# Swap by swap: a minibinder against UPF0102 protein IMSAGC003_01390

The target is UPF0102 protein IMSAGC003_01390, from Eubacteriales.

Target sequence: MNRRRVGADKECLAAAFLESRGVSILERNYRSRSGEIDLVGRDGEYLVFIEVKYRAGVRMGHPEEAVGYAKQKQICRVADYYRLVRQLPVQTAIRYDVVAIEGEEIRWVKNAFPHHYR

Starting binder sequence: MDIKIEKYDSGNIRLYVATDDKGNEGFLFYDKDTGDYKLMKNEDDENASDFTEEMLKLLLEEFKKEQ

The predicted pose of the binder on its target:
């Protein structure tokens, strides 16, 4: 009897996809007191913080890469903590990306939003 | 039409990537834990329509060799 897996691990799908594109996955589900980052990776010289978005087939052709400003701020705060704890140089090139999984399509949106300097 | 297939492992996921000579990509994600697989395409392709029949056939053939 095959059991249907609700939420087949979308972050695992995104990680596999990104690795096929040459990204090295450094962290999965990285947490701090400020929140969580779905994936942390390295894409060339960039340290990349990745949000994975999933929608099960409810579609209007609308772009799914948009990350609300509050979530952007949360991600940036967690990313700042990550860089501090890992003692990364202040000049480390960083990027915030989205992997959108929708129906039978997957899309990688590089540089989806800028770092929030507060 | 020349189609290349590359294979990747990531955790419990085995990913097969088919690429044609125009750069179009198709994906077969196999979840080794559940035994399920899913076919996906790159949304950003210029011809973001269906898989070509040939690409799908080759992905499935390669997947079956490893069952």
């Amino acid at each position: 009897m095959n059991r249907r897996r609700v939420g087949a691990d979308k972050e695992c799908l995104a990680a596999a996809f990104l690795e096929s594109r040459g990204v090295s996955i450094l962290e999965r589900n990285y947490r701090s007191r400020s929140g969580e980052i779905d994936l942390v990776g390295r894409d060339g010289e960039y340290l990349v913080f990745i949000e994975v978005k999933y929608r099960a087939g409810v579609r209007m052709g609308h772009p799914e890469e948009a990350v609300g400003y509050a979530k952007q701020k949360q991600i940036c705060r967690v990313a700042d903590y990550y860089r501090l704890v890992r003692q990364l140089p202040v000049q480390t090139a960083i990027r915030y990306d989205v992997v959108a999984i929708e129906g039978e399509e997957i899309r990688w949106v590089k540089n989806a939003f800028p770092h929030h300097y507060r | 039409m020349d189609i290349k297939i590359e294979k990747y492992d990531s955790g419990n996921i085995r990913l097969y990537v088919a690429t044609d000579d125009k750069g179009n990509e198709g994906f077969l994600f196999y979840d080794k834990d559940t035994g399920d697989y899913k076919l996906m395409k790159n949304e950003d392709d210029e011809n973001a329509s269906d898989f070509t029949e040939e690409m799908l056939k080759l992905l499935l053939e390669e997947f079956k060799k490893e069952q």

Everything here, structures and outcomes alike, is computed from models of the interface; nothing has been measured at the bench.

## 1. E25D and F29Y

We begin on the binder's third strand, with the starting design as the parent. E25 forms a salt bridge with the target's R21. F29 lies against L13, A16 and F17, a greasy patch on the target. The first mutant makes two swaps: E25D keeps the charge on a shorter side chain, and F29Y adds a hydroxyl to the ring.

Flag on E25D plus F29Y: possible affinity loss, and a large one by prediction. The parent stays. The model no longer settles on a placement for the mutant, so there are no new contacts to read. One possible reason is that the tyrosine brings a polar group into a greasy patch, but the pair can't be separated.

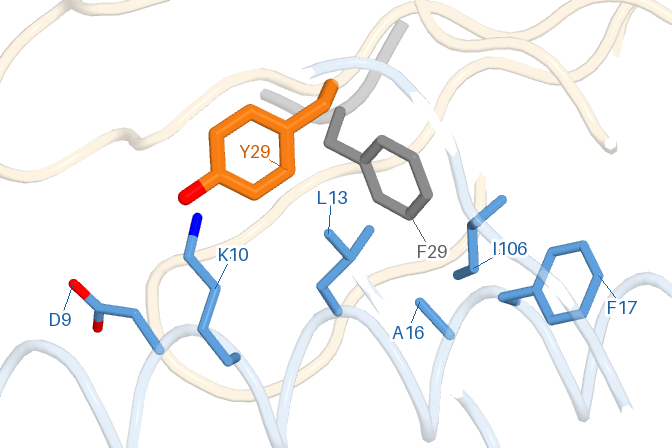
F29Y on the binder, with the old side chain in gray, the new one in orange and target residues including L13, A16 and F17 in blue. In every panel, a dashed line is a polar contact in that particular model; the text goes by what most predictions agree on, which may be fewer bonds.

## 2. I13L and L15Y

Now the second strand. I13 sits against the target's C12 and A16, and L15 also rests on A16. The mutant carries I13L, a change of shape at equal size, and L15Y, which brings in a bulkier, partly polar ring.

With I13L and L15Y, the binder is predicted to hold the target much less firmly. The parent stays. Again the model finds no placement it trusts. The extra bulk of tyrosine beside small A16 may be the trouble, though I13L could contribute too.

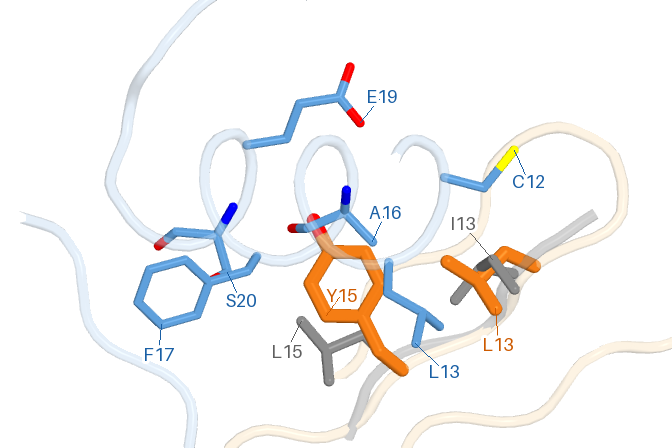
I13L and L15Y, laid onto the earlier design's pose, near target residues C12, A16 and F17.

## 3. L15F and F27W

L15 comes up again, still on the target's A16, this time as L15F. Its partner is F27W on the third strand. F27 packs against the target's F17 and I106, and tryptophan is the larger aromatic.

The modeled complex suggests that L15F plus F27W, versus the parent, greatly loosens binding to the target. The parent stays. No reliable placement comes back. Both swaps add bulk to side chains already in contact, so crowding is a fair inference, but we can't say which one matters.

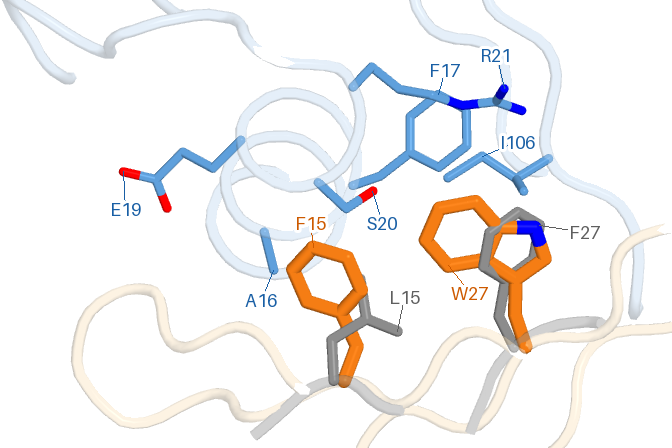
F27W and L15F, laid onto the earlier design's pose, near target residues A16, F17 and I106.

## 4. I13R and M40R

Here two greasy side chains become arginines. I13 touches the target's C12 and A16. M40, on the fourth strand, lies along E104, E105 and I106. So I13R puts a charge by a mostly greasy spot, while M40R puts one beside two acids.

Flag on I13R plus M40R: possible affinity loss, again large in the prediction. The parent stays, and the mutant's pose can't be trusted. The likelier culprit is the charge at position 13, which has no acid among the old side chain's contacts. That's an inference, since M40R came along with it.

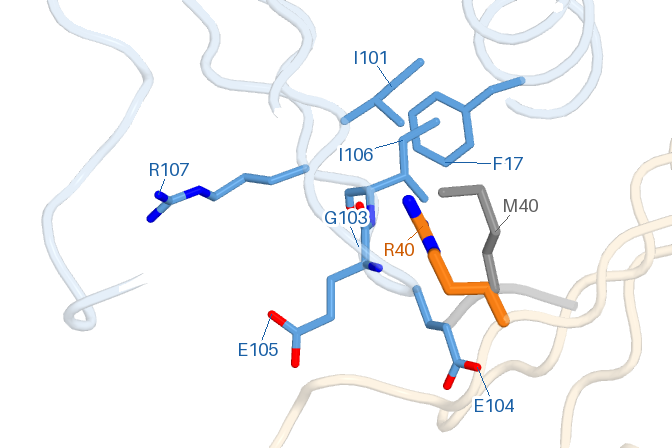
M40R, laid onto the earlier design's pose, near target residues E104, E105 and I106.

## 5. K41R and L56K

K41 on the fourth strand bonds through its backbone to the target's E104 and I106, and its side chain makes a salt bridge with E105. K41R keeps the positive charge on a different head group. L56K sits on the helix, where L56 has no steady contact with the target.

With K41R and L56K, the binder is predicted to hold the target more firmly, and this mutant becomes the new parent. R41 keeps every listed contact of K41, and K56 still has no steady one. The contacts therefore don't explain the gain. Added positive charge near an acidic stretch is a plausible help.

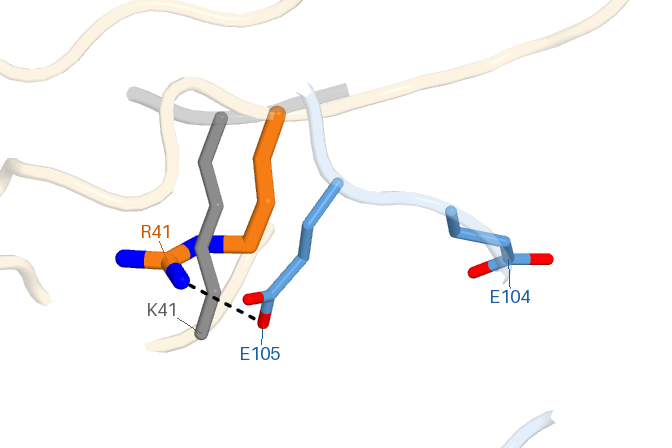
K41R on the binder, beside target residues E104 and E105.

## 6. D9Y and M40F

D9, on the first strand, only grazes the target's E19. M40 still covers E104, E105 and I106. The swaps are D9Y, trading a negative charge for an aromatic ring, and M40F, trading a flexible chain for a rigid ring.

The modeled complex suggests that D9Y plus M40F, versus the parent, loosens binding to the target by a wide margin. The parent stays. The placement is lost, so no contact can be blamed. Phenylalanine's stiffness at position 40 may fit poorly, but D9Y is just as open to suspicion.

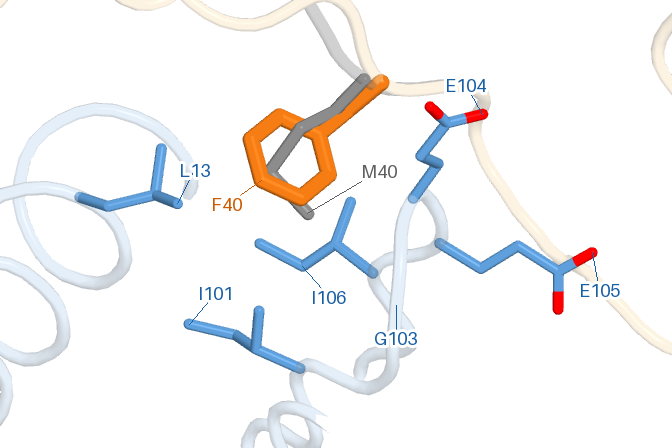
M40F on the binder, near target residues E104, E105 and I106.

## 7. V17T and R41E

V17 on the second strand just brushes the target's S20, and V17T makes it more polar. R41 holds its salt bridge to E105 and its backbone bonds to E104 and I106. R41E reverses the charge.

Flag on V17T plus R41E: possible affinity loss, and the predicted drop is large. The parent stays. This time the pose holds, and it is informative: E41 keeps the backbone bonds, but its negative charge now sits near the target's E105. Repulsion in place of attraction is the likely reason, as T17 still only brushes S20.

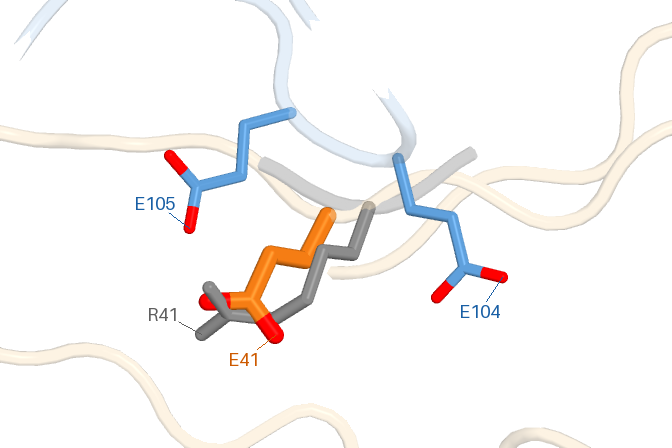
R41E on the binder, beside target residues E104 and E105.

## 8. F29Y and F63M

F29Y returns with a different partner. F29 still covers the target's L13, A16 and F17. F63M is on the helix, where F63 has no steady contact with the target.

With F29Y and F63M, the binder is predicted to hold the target less firmly, a plain loss. The parent stays. Y29 keeps only L13, and the whole pose shifts. Y8 picks up A16 and E19, while I13 loses A16 and F27 loses I106. The tyrosine's polar hydroxyl probably suits this patch poorly, though F63M could act through the binder's own fold.

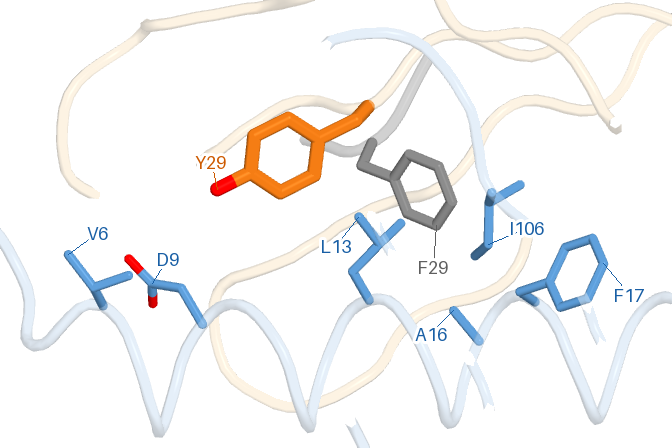
F29Y on the binder, near target residues L13, A16 and F17.

## 9. S10N and E43N

S10 on the first strand rests on the target's A16 and hydrogen-bonds to E19 and R28. E43, in a loop, lies over E105 and R107 and bonds to I106 through its backbone, with its charge uncomfortably near E105. Both become asparagine: S10N and E43N.

The modeled complex suggests that S10N plus E43N, versus the parent, loosens binding to the target. The parent stays. N43 removes the like charge and gains a hydrogen bond to E105, but drops R107. N10 keeps only its bond to E19. The larger asparagine may fit less well than serine, which would outweigh any relief at 43.

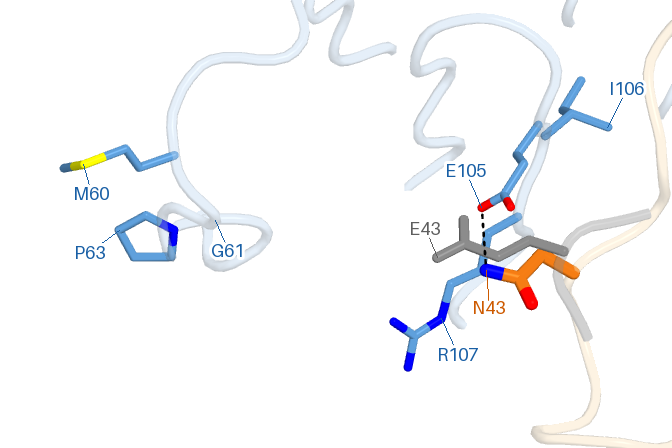
E43N on the binder, near target residues E105, I106 and R107.

## 10. F27M and Y37H

F27, on the target's F17 and I106, now takes a flexible, unbranched replacement: F27M. The other swap is Y37H on the fourth strand, where Y37 has no steady contact.

Flag on F27M plus Y37H: possible no-op for affinity, with the prediction about level. The parent stays. M27 keeps F17 and gives up I106, while the binder's N42 moves onto F17. Methionine is still greasy, which may be why the patch accepts it.

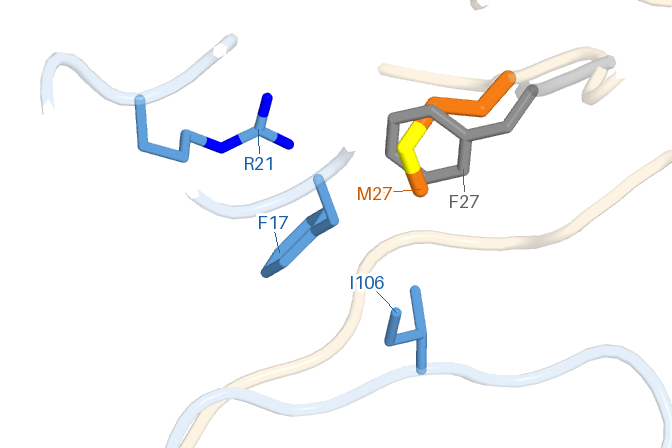
F27M on the binder, near target residues F17, R21 and I106.

## 11. L39H and N42F

Two neighbors on the fourth strand change next. L39 skims the target's E104, and N42 makes only light contact with R21 and I106. The swaps are L39H and N42F.

With L39H and N42F, the binder is predicted to hold the target far less firmly. The parent stays. F42 gains a lot of surface, reaching F17, R21, R107 and W108, yet the pose shifts, and I13 loses A16 while F27 loses I106. The large ring may displace contacts that matter more. H39 still just skims E104.

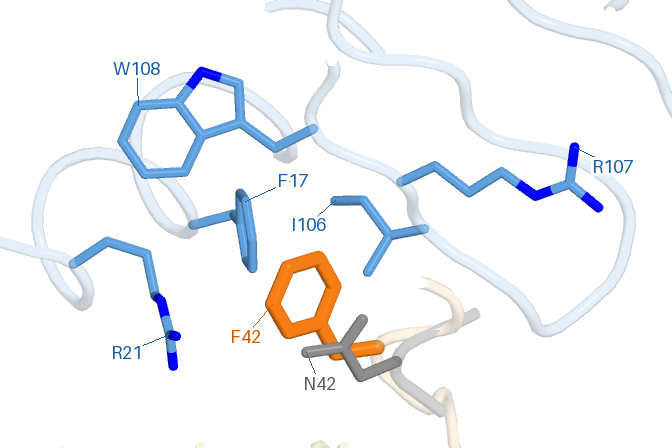
N42F on the binder, near target residues F17, R21, R107 and W108.

## 12. E25R and E43M

E25 holds its salt bridge to the target's R21, and E43 lies over E105 and R107. E25R reverses one charge; E43M removes the other.

The modeled complex suggests that E25R plus E43M, versus the parent, loosens binding to the target severely. The parent stays. R25 now faces R21, like charge to like, and the binder's D44 turns to pair with R21. M43 keeps the packing and backbone bond of E43. Repulsion at R21 is the natural suspect.

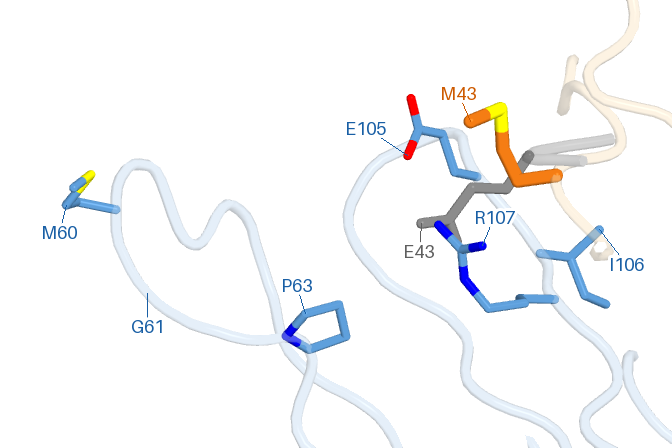
E43M on the binder, near target residues E105, I106 and R107.

## 13. N42W and E43L

N42 still touches R21 and I106 lightly, and E43 has its contacts with E105, I106 and R107. The mutant carries N42W and E43L, two greasy side chains in a row.

Flag on N42W plus E43L: possible affinity loss, plain rather than extreme in the prediction. The parent stays. W42 packs on F17, R21 and I106, and L43 keeps its place. But F27 and M40 both lose I106, and R41 loses its salt bridge to E105. The big ring seems to gain contact at its neighbors' expense.

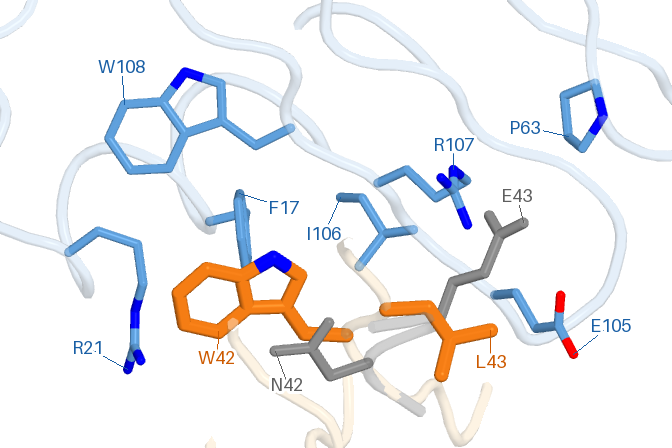
E43L and N42W on the binder, near target residues F17, R21, E105 and I106.

## 14. M40L and A48S

M40 covers the target's E104, E105 and I106. M40L keeps it greasy but more compact. A48S is in a loop, where A48 has no steady contact.

With M40L and A48S, the binder is predicted to hold the target more firmly, and this mutant is the new parent. L40 keeps E104 and I106 and lets E105 go; S48 still touches nothing steadily. A compact greasy side chain may simply suit I106 better, though A48S shares the credit.

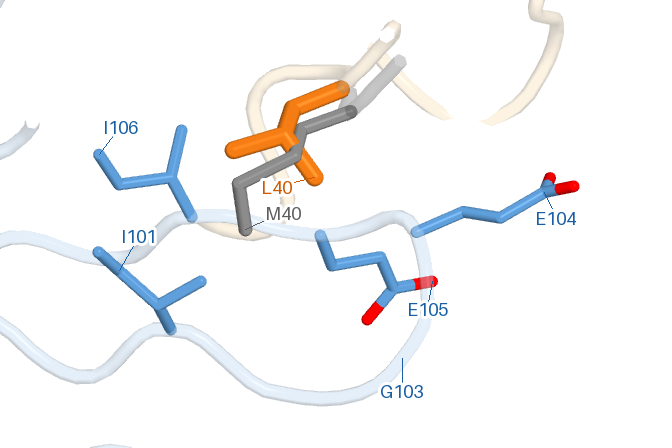
M40L on the binder, near target residues E104, E105 and I106.

## 15. I13Q and E25M

I13 sits on the target's C12 and A16, and E25 pairs with R21. I13Q makes the first polar, and E25M makes the second neutral and greasy.

The modeled complex suggests that I13Q plus E25M, versus the parent, loosens binding to the target by a large amount. The parent stays. The placement falls apart. One swap puts polarity into a greasy contact and the other gives up a charge pair; either could be enough.

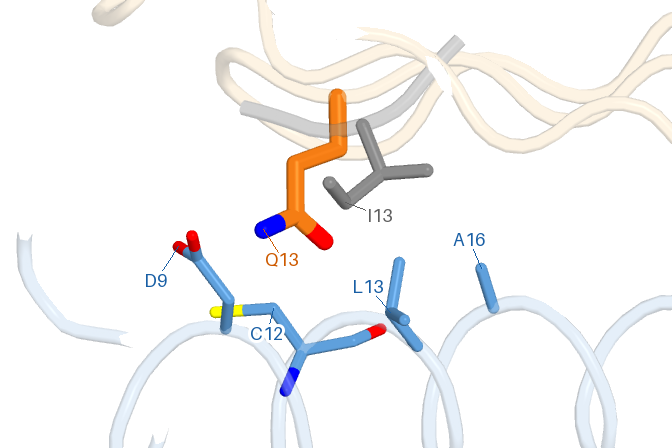
I13Q, laid onto the earlier design's pose, near target residues C12, L13 and A16.

## 16. E25K and F27W

E25, paired with the target's R21, becomes lysine: E25K. F27, on F17 and I106, becomes tryptophan once more: F27W.

Flag on E25K plus F27W: possible affinity loss, with a large predicted drop. The parent stays, and the model offers no dependable pose. Lysine would set positive against positive at R21, which is probably part of the cost. Tryptophan's bulk remains a second suspect.

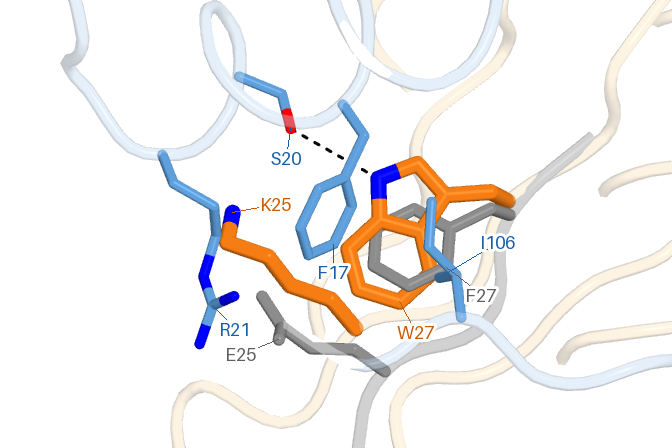
F27W and E25K on the binder, near target residues F17, R21 and I106.

## 17. E25W and F29W

Both positions on the third strand go to tryptophan. E25 gives up its salt bridge with R21 in E25W, and F29, on L13, A16 and F17, grows in F29W.

With E25W and F29W, the binder is predicted to hold the target far less firmly. The parent stays. W25 packs on R21 without a charge to offer, and W29 keeps only L13. The pose shifts, costing I13 its A16 contact and L40 its I106 contact. Tryptophan is probably too large for the spot F29 fills.

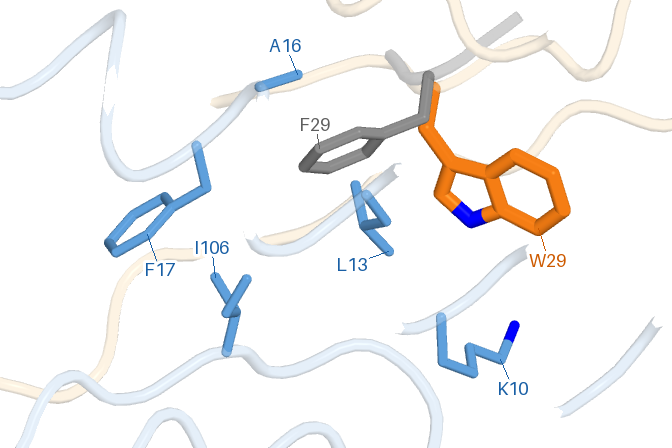
F29W on the binder, near target residues L13, A16 and F17.

## 18. F29V and R41L

Now F29 shrinks, with F29V, and R41 loses its charge, with R41L. In the parent, F29 covers L13, A16 and F17, while R41 pairs with E105 and bonds through its backbone to E104 and I106.

The modeled complex suggests that F29V plus R41L, versus the parent, loosens binding to the target drastically. The parent stays, and no trustworthy placement emerges. Valine offers less greasy surface, and leucine can't answer E105's charge. Both losses are plausible causes.

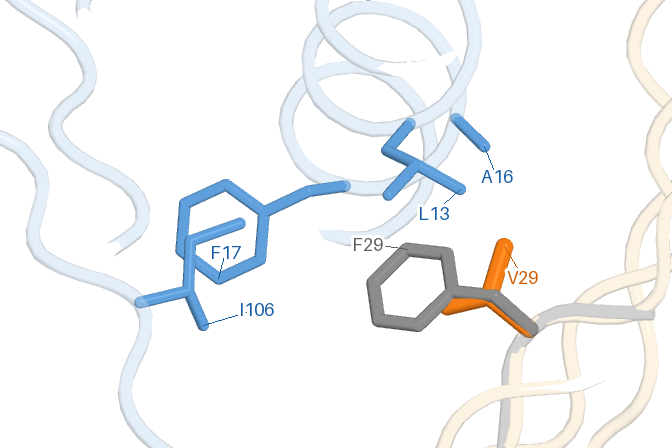
F29V, laid onto the earlier design's pose, near target residues L13, A16 and F17.

## 19. L39F and E43A

L39 skims the target's E104. E43 packs on E105 and R107 and bonds to I106 through its backbone; in this parent it also has a salt bridge with R107, while still sitting near the like charge of E105. The swaps are L39F and E43A.

Flag on L39F plus E43A: possible affinity gain, so by prediction this mutant becomes the new parent. A43 keeps the packing and the backbone bond. The binder's D44 takes up the salt bridge with R107, D36 reaches R4, and L40 adds I101. Relief from E105's like charge may help, but F39 still only skims E104, and the pair isn't separated.

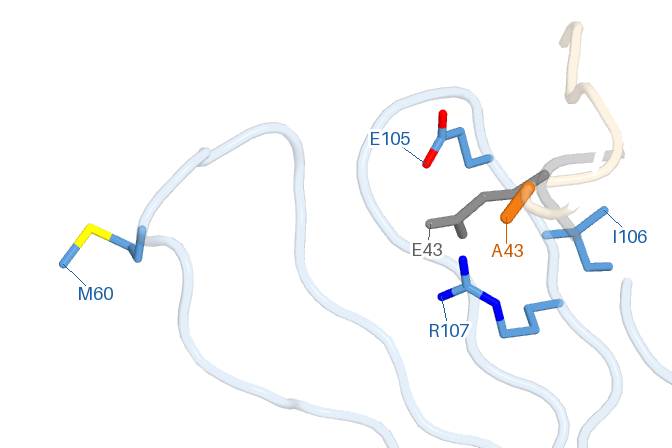
E43A on the binder, near target residues E105, I106 and R107.

## The best design and what the target wants

That last mutant is the overall best, and its predicted advantage over the starting design is large. It carries K41R, L56K, M40L, A48S, L39F and E43A.

Final binder sequence: MDIKIEKYDSGNIRLYVATDDKGNEGFLFYDKDTGDYKFLRNADDENSSDFTEEMKKLLLEEFKKEQ

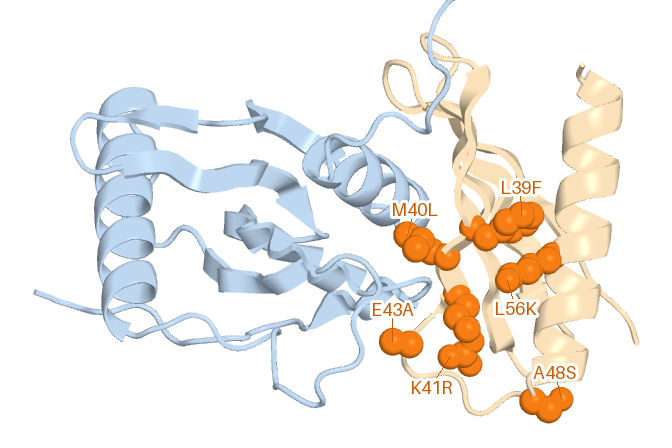
The whole final complex, with the target in pale blue, the binder in pale orange and the side chains that differ from the start as orange spheres.

So what do the predictions favor? First, a greasy core. Binder residues I13, L15, F27 and F29 cover the target's C12, L13, A16, F17 and I106. Keep F29: tyrosine, tryptophan and valine all came with losses there, though always beside another swap. Keep I13 too, since leucine, arginine and glutamine all appeared in losing pairs. At L15, avoid the larger aromatics. F27 looks more forgiving, because methionine came out level, but tryptophan did not do well.

Second, matched charges. The target's R21 wants an acid, and E25 supplies it; every replacement, even aspartate, sat in a mutant with a large predicted loss. The target's E105 wants a positive partner at 41, where arginine is in the best design and glutamate or leucine came with heavy losses.

Third, a modest edge. Position 40 favors compact leucine over arginine or phenylalanine. Position 42 is best left small, as phenylalanine and tryptophan gained contacts there while others were lost. At 43, alanine is in the best design, whereas asparagine, methionine and leucine came in losing pairs, so removing the negative charge is not enough by itself. S10, small and polar, looks worth keeping.

Finally, K56 now forms a salt bridge with the target's E104, a contact absent when L56K first appeared. The edits came in pairs, so each of these lessons is a lean, best tested one swap at a time.